The target is a bacterial STAS/SEC14 domain-containing protein.

Target sequence: MLTVKRIGENRLDIALQGKLDAMQMRTALDELVMQSAGIEHGLMLYDIVSFHLPSLSAIGVELSRLPAMLKLVKQFDRVAVLTDKQWIKTVSELEGALFPGLTIKAFERHQQDQAEAWLVG

Starting nanobody, numbered sequentially along the chain: QLQLVESGGGLVQAGGSMRLSCAASGSLSGRLVGWHRQAPGKQRELVAAILGFEPSYDDSVKGRFTISRDNTKNTVYLQMNSLKVEDTAVYYCARWELKPDGYVAYWGQGTQVTVSS

This is the structural model for those sequences.
């Protein structure tokens, strides 16, 4: 399940748990676009509670939506990623470096307070 | 430029097993890697993918195929068991890379798998 919550005017909180199928991926990506409407200089907390690769059909949905997601990413200045998987931390921070104006920083899941402080600081 | 080279294909009897390898000239760590197949006259279809150490499979191969990786060798494997004549195809390995304007796929040249009855 992927959940999206808008917190005030410029922040989204996202939690990923479990394996997504195609319908869940479509719903989650539609919700992400809707909840991002009007955000400028956004902040995001992305909590990867548990990671499982989506179904192959869900991966297809994700790839087909990628142009819209890359445009949406430009609305954000900072993304904090919570994960206990070292490979996710490394990849997330490297991918953030691809986008001028965006910084992605990874934290352990128990470090949510530090992630919150970094997002606003 | 990243290069992908598939190997391990050949002729096998139905019910048999075969392992394909996909060796990369660069790191596969943290990248989405998939095995596709294309039978004559058909479209290329994704049958297995791996990101990190998490796999996903098409229903037609679940329980028979296993995708895995060895990051020290920059290699992804496809173990194919209980092979069927319908599994006959050219098998391609692909890796996706995120660019600022989208994902770019890098493809190998393919390896032929032929399953005889």
């Amino acid at each position: 399940m992927l959940t999206v919550k808008r917190i005030g005017e410029n922040r989204l909180d996202i939690a990923l748990q479990g394996k997504l199928d195609a319908m869940q991926m479509r719903t989650a990506l539609d919700e992400l676009v809707m909840q991002s409407a009007g955000i400028e200089h956004g902040l995001m907390l992305y909590d990867i509670v548990s990671f499982h690769l989506p179904s192959l059909s869900a991966i297809g949905v994700e790839l087909s939506r990628l142009p819209a997601m890359l445009k949406l990413v430009k609305q954000f200045d900072r993304v904090a990623v919570l994960t206990d998987k070292q490979w996710i931390k490394t990849v997330s921070e490297l991918e953030g470096a691809l986008f001028p104006g965006l910084t992605i920083k990874a934290f352990e899941r128990h470090q949510q307070d530090q992630a919150e402080a970094w997002l606003v600081g | 430029q990243l290069q992908l080279v598939e190997s391990g294909g050949g002729l096998v009897q139905a019910g048999g097993s075969m392992r394909l390898s996909c060796a990369a000239s660069g790191s596969l760590s943290g990248r989405l890697v998939g095995w596709h197949r294309q039978a004559p006259g058909k479209q290329r279809e994704l049958v297995a993918a791996i990101l990190g150490f998490e796999p996903s499979y098409d229903d037609s191969v679940k329980g028979r195929f296993t995708i895995s990786r060895d990051n020290t060798k920059n290699t992804v494997y496809l173990q194919m068991n209980s092979l069927k004549v319908e599994d006959t195809a050219v098998y391609y390995c692909a890796r996706w890379e995120l660019k600022p304007d989208g994902y770019v796929a890098y493809w190998g040249q393919g390896t032929q798998v032929t399953v005889s009855s």

All structures and binding changes described here are computational predictions, not experimental observations.

The first design carries S56E in CDR2, where the serine hydrogen-bonds to target K19 and the backbone of L53 and P54, and rests against L53 and L56. Once S56E is in the sequence, predicted affinity is far lower. No reliable bound arrangement emerges, probably because glutamate is too long to reproduce these close hydrogen bonds. The starting sequence remains the working design.

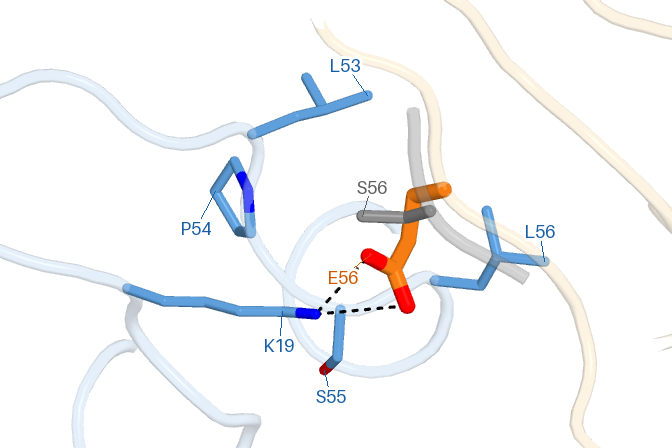
S56E beside target K19, L53, P54, S55 and L56, with the old side chain gray, the new one orange and target residues blue. Only one of the repeated predictions is pictured each time, with dashes for its possible hydrogen bonds; the text follows the consensus of the predictions, so the two can differ.

I50Q replaces a CDR2 isoleucine that only grazes target L53. The variant is predicted to bind far worse. Its placement is uncertain, and so slight a contact does not explain the loss; the isoleucine may instead support the binder's own loop.

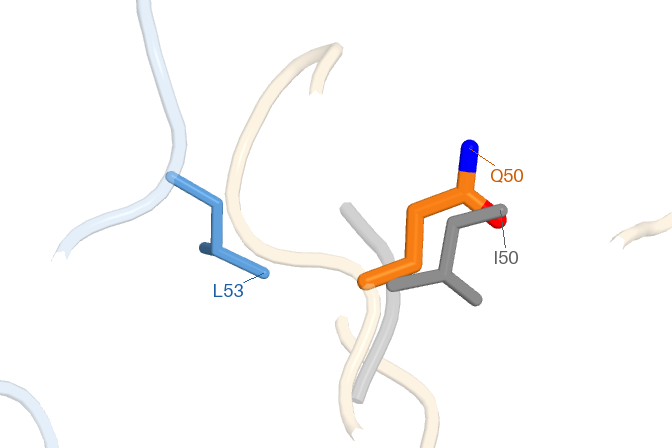
I50Q, overlaid on the earlier design's pose, near target L53.

G52F adds an aromatic ring to a CDR2 position in marginal contact with target W87. Following this mutation, the modelled complex shows severely impaired binding. It has no dependable geometry, suggesting that the loop lacks room for the ring or needs glycine's backbone freedom.

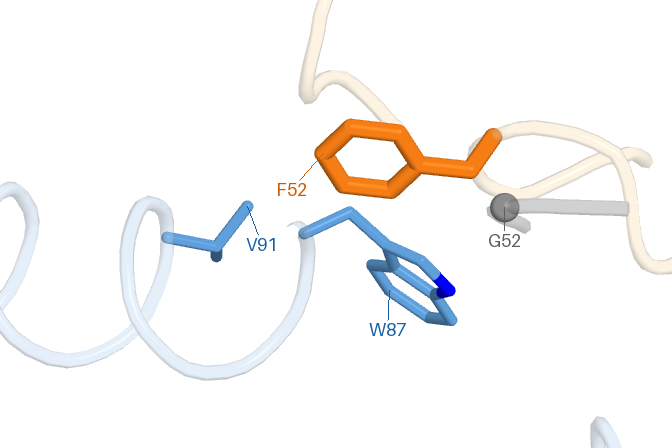
G52F with target W87 and V91.

P55T changes a CDR2 proline that brushes target K19 and L53. With threonine in place, affinity is expected to be higher, and this becomes the working design. The same faint contacts persist and do not explain the gain. Removing proline's constraint may help the neighboring residues settle.

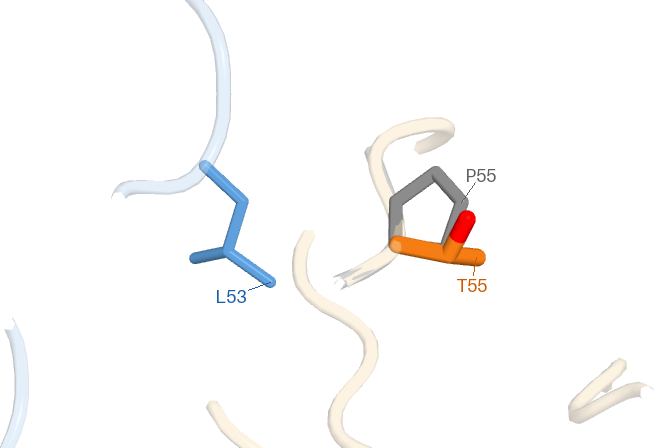
P55T next to target L53.

E54G removes a CDR2 side chain that lies against target F51, H52 and L53 and hydrogen-bonds to H52. The E54G variant binds far worse in the prediction. No trustworthy pose remains, plausibly because glycine gives up those side-chain interactions and loosens the loop.

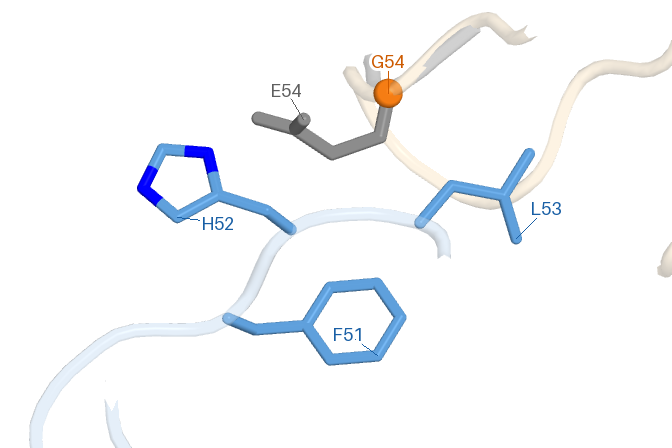
E54G, superposed on the earlier design's pose, with target F51, H52 and L53.

F53E alters a CDR2 phenylalanine that has no consistent contact with the target. Following F53E, the complex shows improved predicted binding, and the mutation is kept. The glutamate forms a salt bridge with target K85, which likely turns an idle position into a useful charge pair.

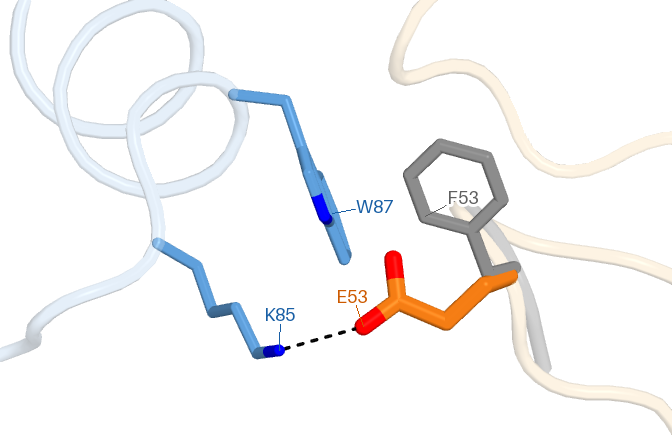
F53E with target K85 and W87.

R31Y exchanges a CDR1 arginine that makes no lasting target contact. Once tyrosine is in the sequence, computed affinity is essentially unchanged. The new residue also stays off the target, which probably explains the indifference, although binder L98 gains contact with target L66. The working design keeps arginine.

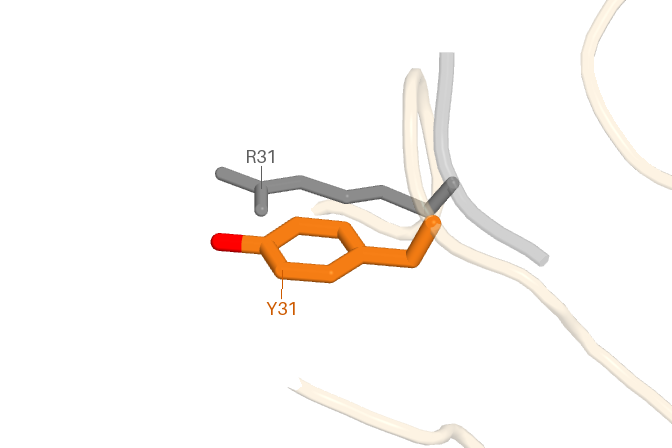
R31Y, with no target residue near enough to be drawn.

W96F shrinks a CDR3 aromatic residue that only skims target L63. The variant is expected to bind better, and W96F joins P55T and F53E in the working design. Phenylalanine packs against L63, while binder L98 gains contacts with target L66 and L70. The smaller ring seems to let CDR3 sit closer to these helical leucines.

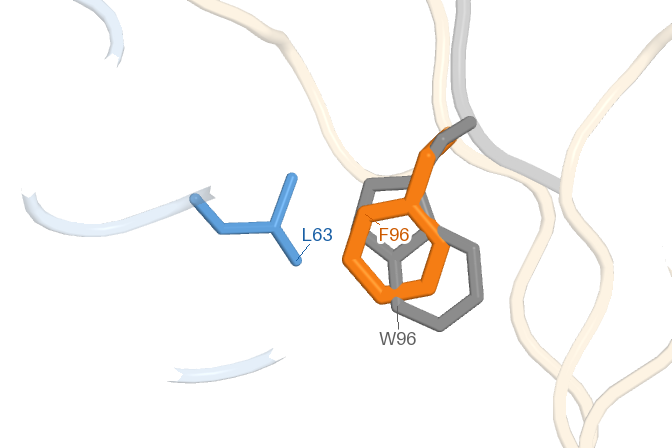
W96F beside target L63.

G30L places a hydrophobic side chain in CDR1, where glycine lightly touches target W87 and V91. Following G30L, modelled binding is about the same, and the mutation is not retained. Leucine meets target W87, T90 and V91, and binder E54 gains a hydrogen bond to the target L53 backbone. However, a hydrogen bond that the working design's E53 makes to target W87 is lost, so the changes may cancel.

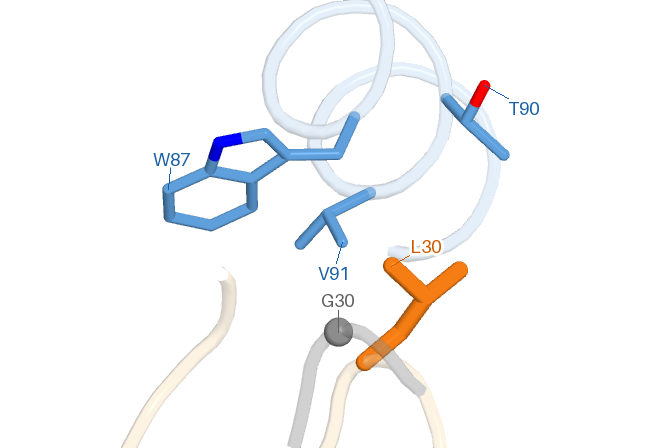
G30L with target W87, T90 and V91.

I50Y puts an aromatic ring in place of the isoleucine at the fringe of target L53. With this mutation, predicted affinity falls sharply. The binder cannot be placed with confidence. Since glutamine fares similarly, the position may need a branched aliphatic residue to hold CDR2 in shape.

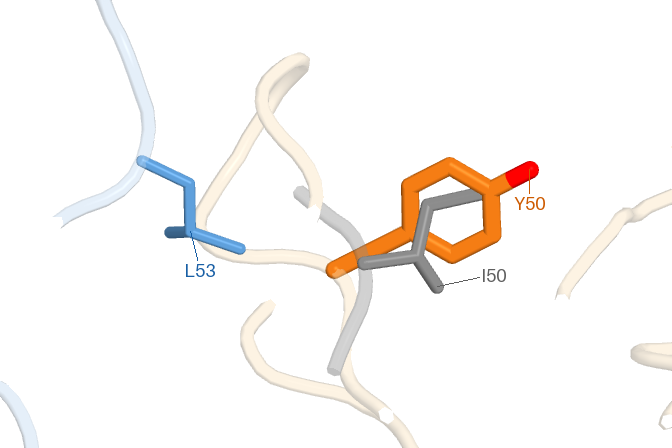
I50Y, overlaid on the earlier design's pose, near target L53.

A49Y enlarges a CDR2 alanine in slight contact with target L53, L56 and I59. The A49Y variant is computed to bind far worse. No well-defined complex results, perhaps because tyrosine overfills a space suited to a methyl group.

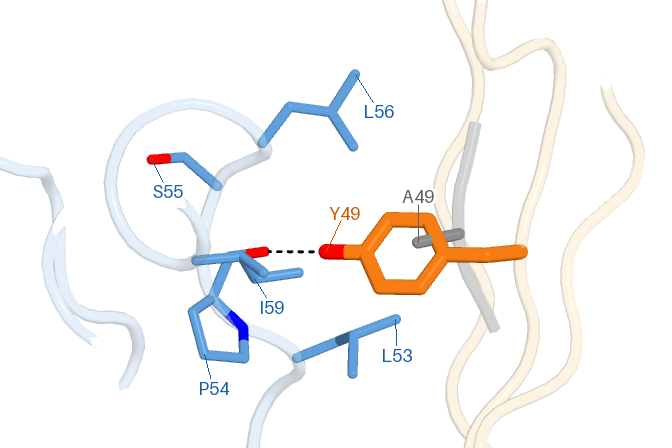
A49Y among target L53, P54, S55, L56 and I59.

Y57W replaces a CDR2 tyrosine that just reaches target L56. Following Y57W, the complex shows impaired binding in the model. Tryptophan touches L56 just as lightly, so the contacts leave the decline unexplained.

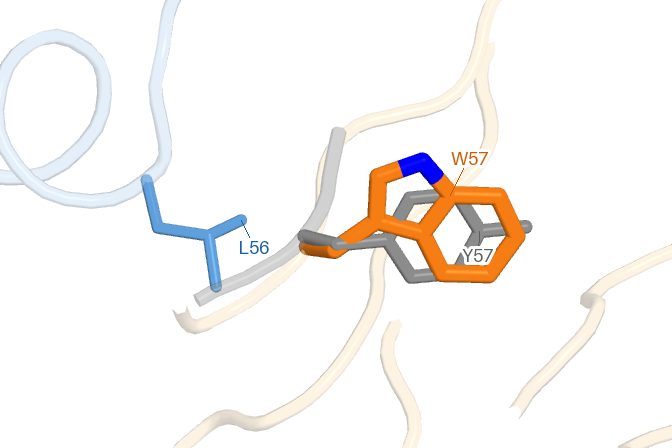
Y57W beside target L56.

L98Y changes the CDR3 leucine that nestles against target L66, L70, E95 and L98. Once it is in the sequence, expected affinity is much lower. Tyrosine retains only L66 and E95 as partners, and binder E53 loses its hydrogen bond to target W87. The long, polar-tipped ring probably fits this largely aliphatic patch poorly.

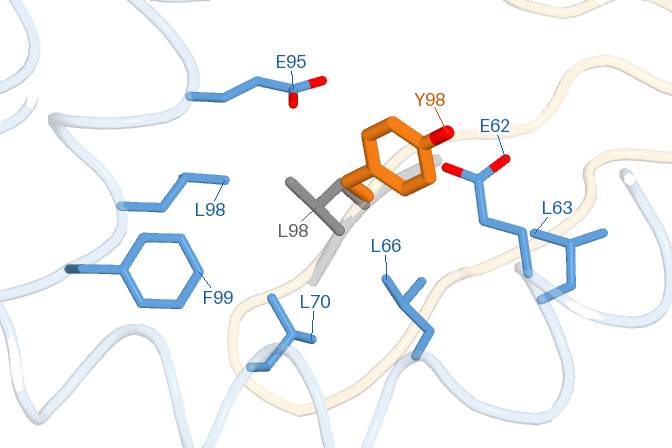
L98Y with target E62, L63, L66, L70, E95, L98 and F99.

S56V substitutes valine for the serine that hydrogen-bonds to target K19 and the L53 and P54 backbone. This variant is predicted to bind far worse. As with glutamate, its pose is unresolved. Valine is compact but has no hydroxyl, suggesting that the site needs both small size and hydrogen bonding.

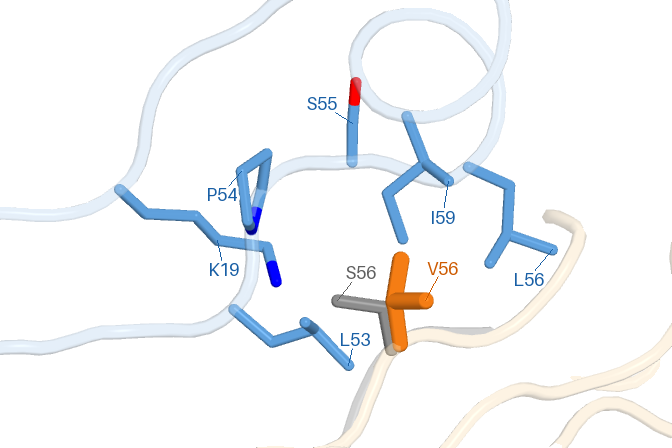
S56V, superposed on the earlier design's pose, with target K19, L53, P54, S55, L56 and I59.

E53D shortens the acidic residue that pairs with target K85 and hydrogen-bonds to W87. Following E53D, computed binding is roughly unchanged, and glutamate stays. Aspartate keeps the salt bridge without the W87 bond, while binder E54 gains a hydrogen bond to the target L53 backbone. Charge appears to matter more than length here.

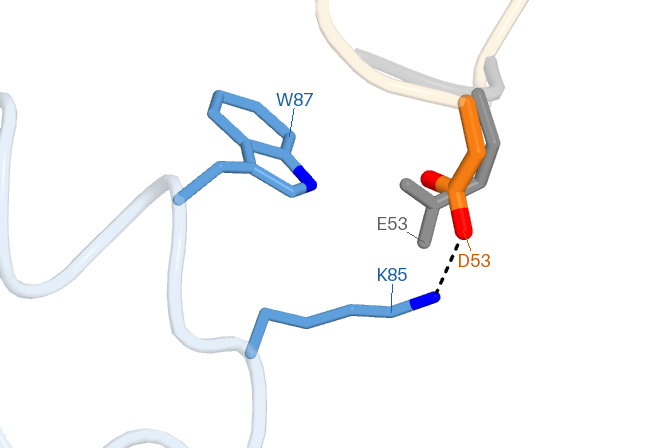
E53D with target K85 and W87.

L98V trims the binder leucine that contacts target L66, L70, E95 and L98. With valine in place, predicted affinity is about the same, and the working design keeps leucine. Valine reaches only target L70 and E95. Because tyrosine also sheds contacts but fares far worse, aliphatic shape probably matters more than reaching every partner.

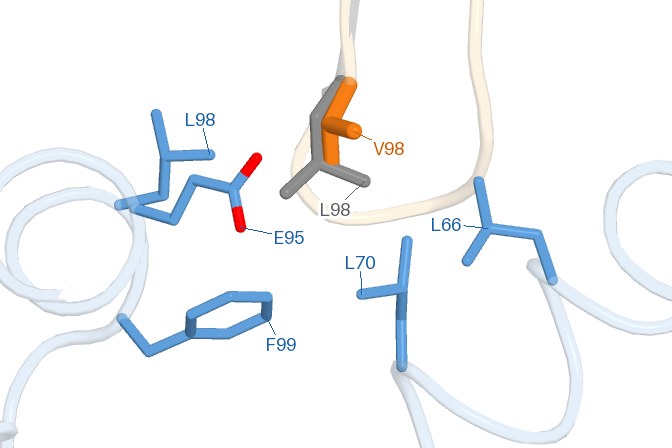
L98V with target L66, L70, E95, L98 and F99.

L51Y replaces a CDR2 leucine seated against target F51, L53 and W87. The L51Y variant is expected to bind worse. Tyrosine keeps those partners and hydrogen-bonds to target E95, but binder E53 trades its bonds to target K85 and W87 for packing against W87. The target L53 backbone also bonds to binder E54 instead of S56. The larger ring may therefore displace the loop from more valuable interactions.

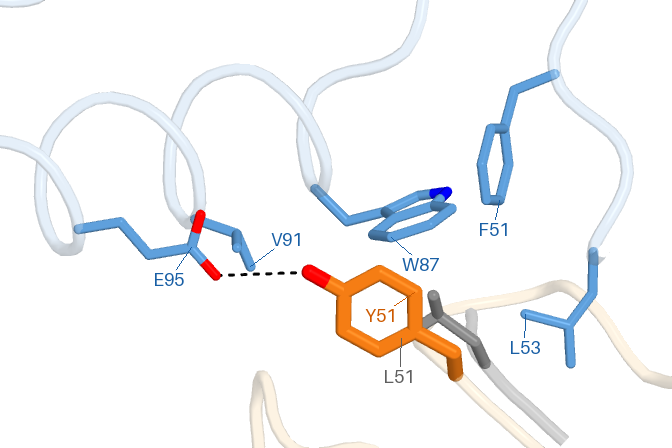
L51Y with target F51, L53, W87, V91 and E95.

P100L changes a CDR3 proline in glancing contact with target L70, L98 and F99. Following P100L, the modelled complex shows essentially unchanged binding, and the mutation is not carried forward. Leucine leans on target F99, a contact that apparently brings little net benefit.

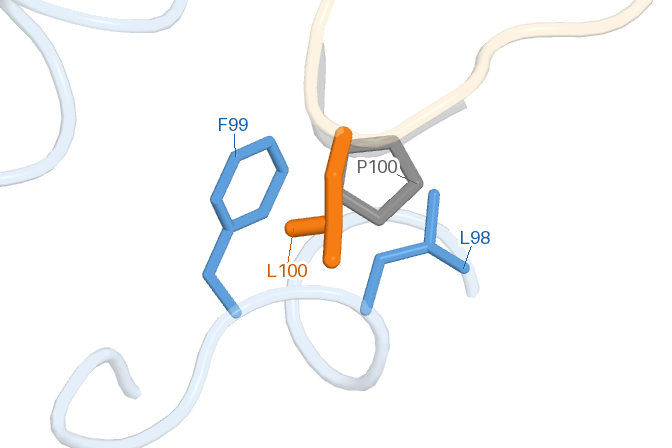
P100L beside target L98 and F99.

The best design overall combines F53E, P55T and W96F. It is predicted to bind far better than the start, with a confidently modelled interface.

Final sequence: QLQLVESGGGLVQAGGSMRLSCAASGSLSGRLVGWHRQAPGKQRELVAAILGEETSYDDSVKGRFTISRDNTKNTVYLQMNSLKVEDTAVYYCARFELKPDGYVAYWGQGTQVTVSS

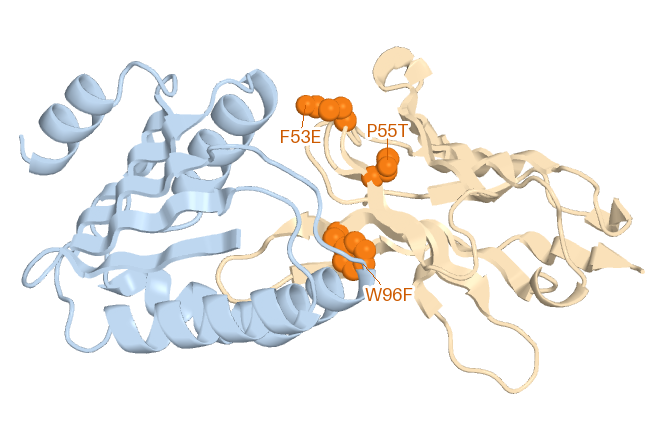
The whole final complex, with the target pale blue, the binder pale orange and side chains that differ from the start as orange spheres.

The predictions favor a binder that joins precise polar contacts on the target's loops with hydrophobic packing on its helices. In CDR2, they favor serine at 56 for target K19 and the L53–P54 backbone, glutamate at 54 for target H52, an acidic residue at 53 for target K85, and leucine at 51 against target F51, L53 and W87. Threonine is preferred to proline at 55. In CDR3, phenylalanine at 96 and leucine or valine at 98 suit the target's helical leucines. Binder L32, L46 and Y103 complete the hydrophobic surface, although no design varies them.

The predictions argue against aromatic bulk at binder positions 49 to 52 and 98, glutamine at 50, tryptophan at 57, and loss of the hydrogen-bonding E54 or S56. Added packing at 30 or 100 brings no clear predicted gain, so preserving the fit of CDR2 appears more useful than simply enlarging the interface.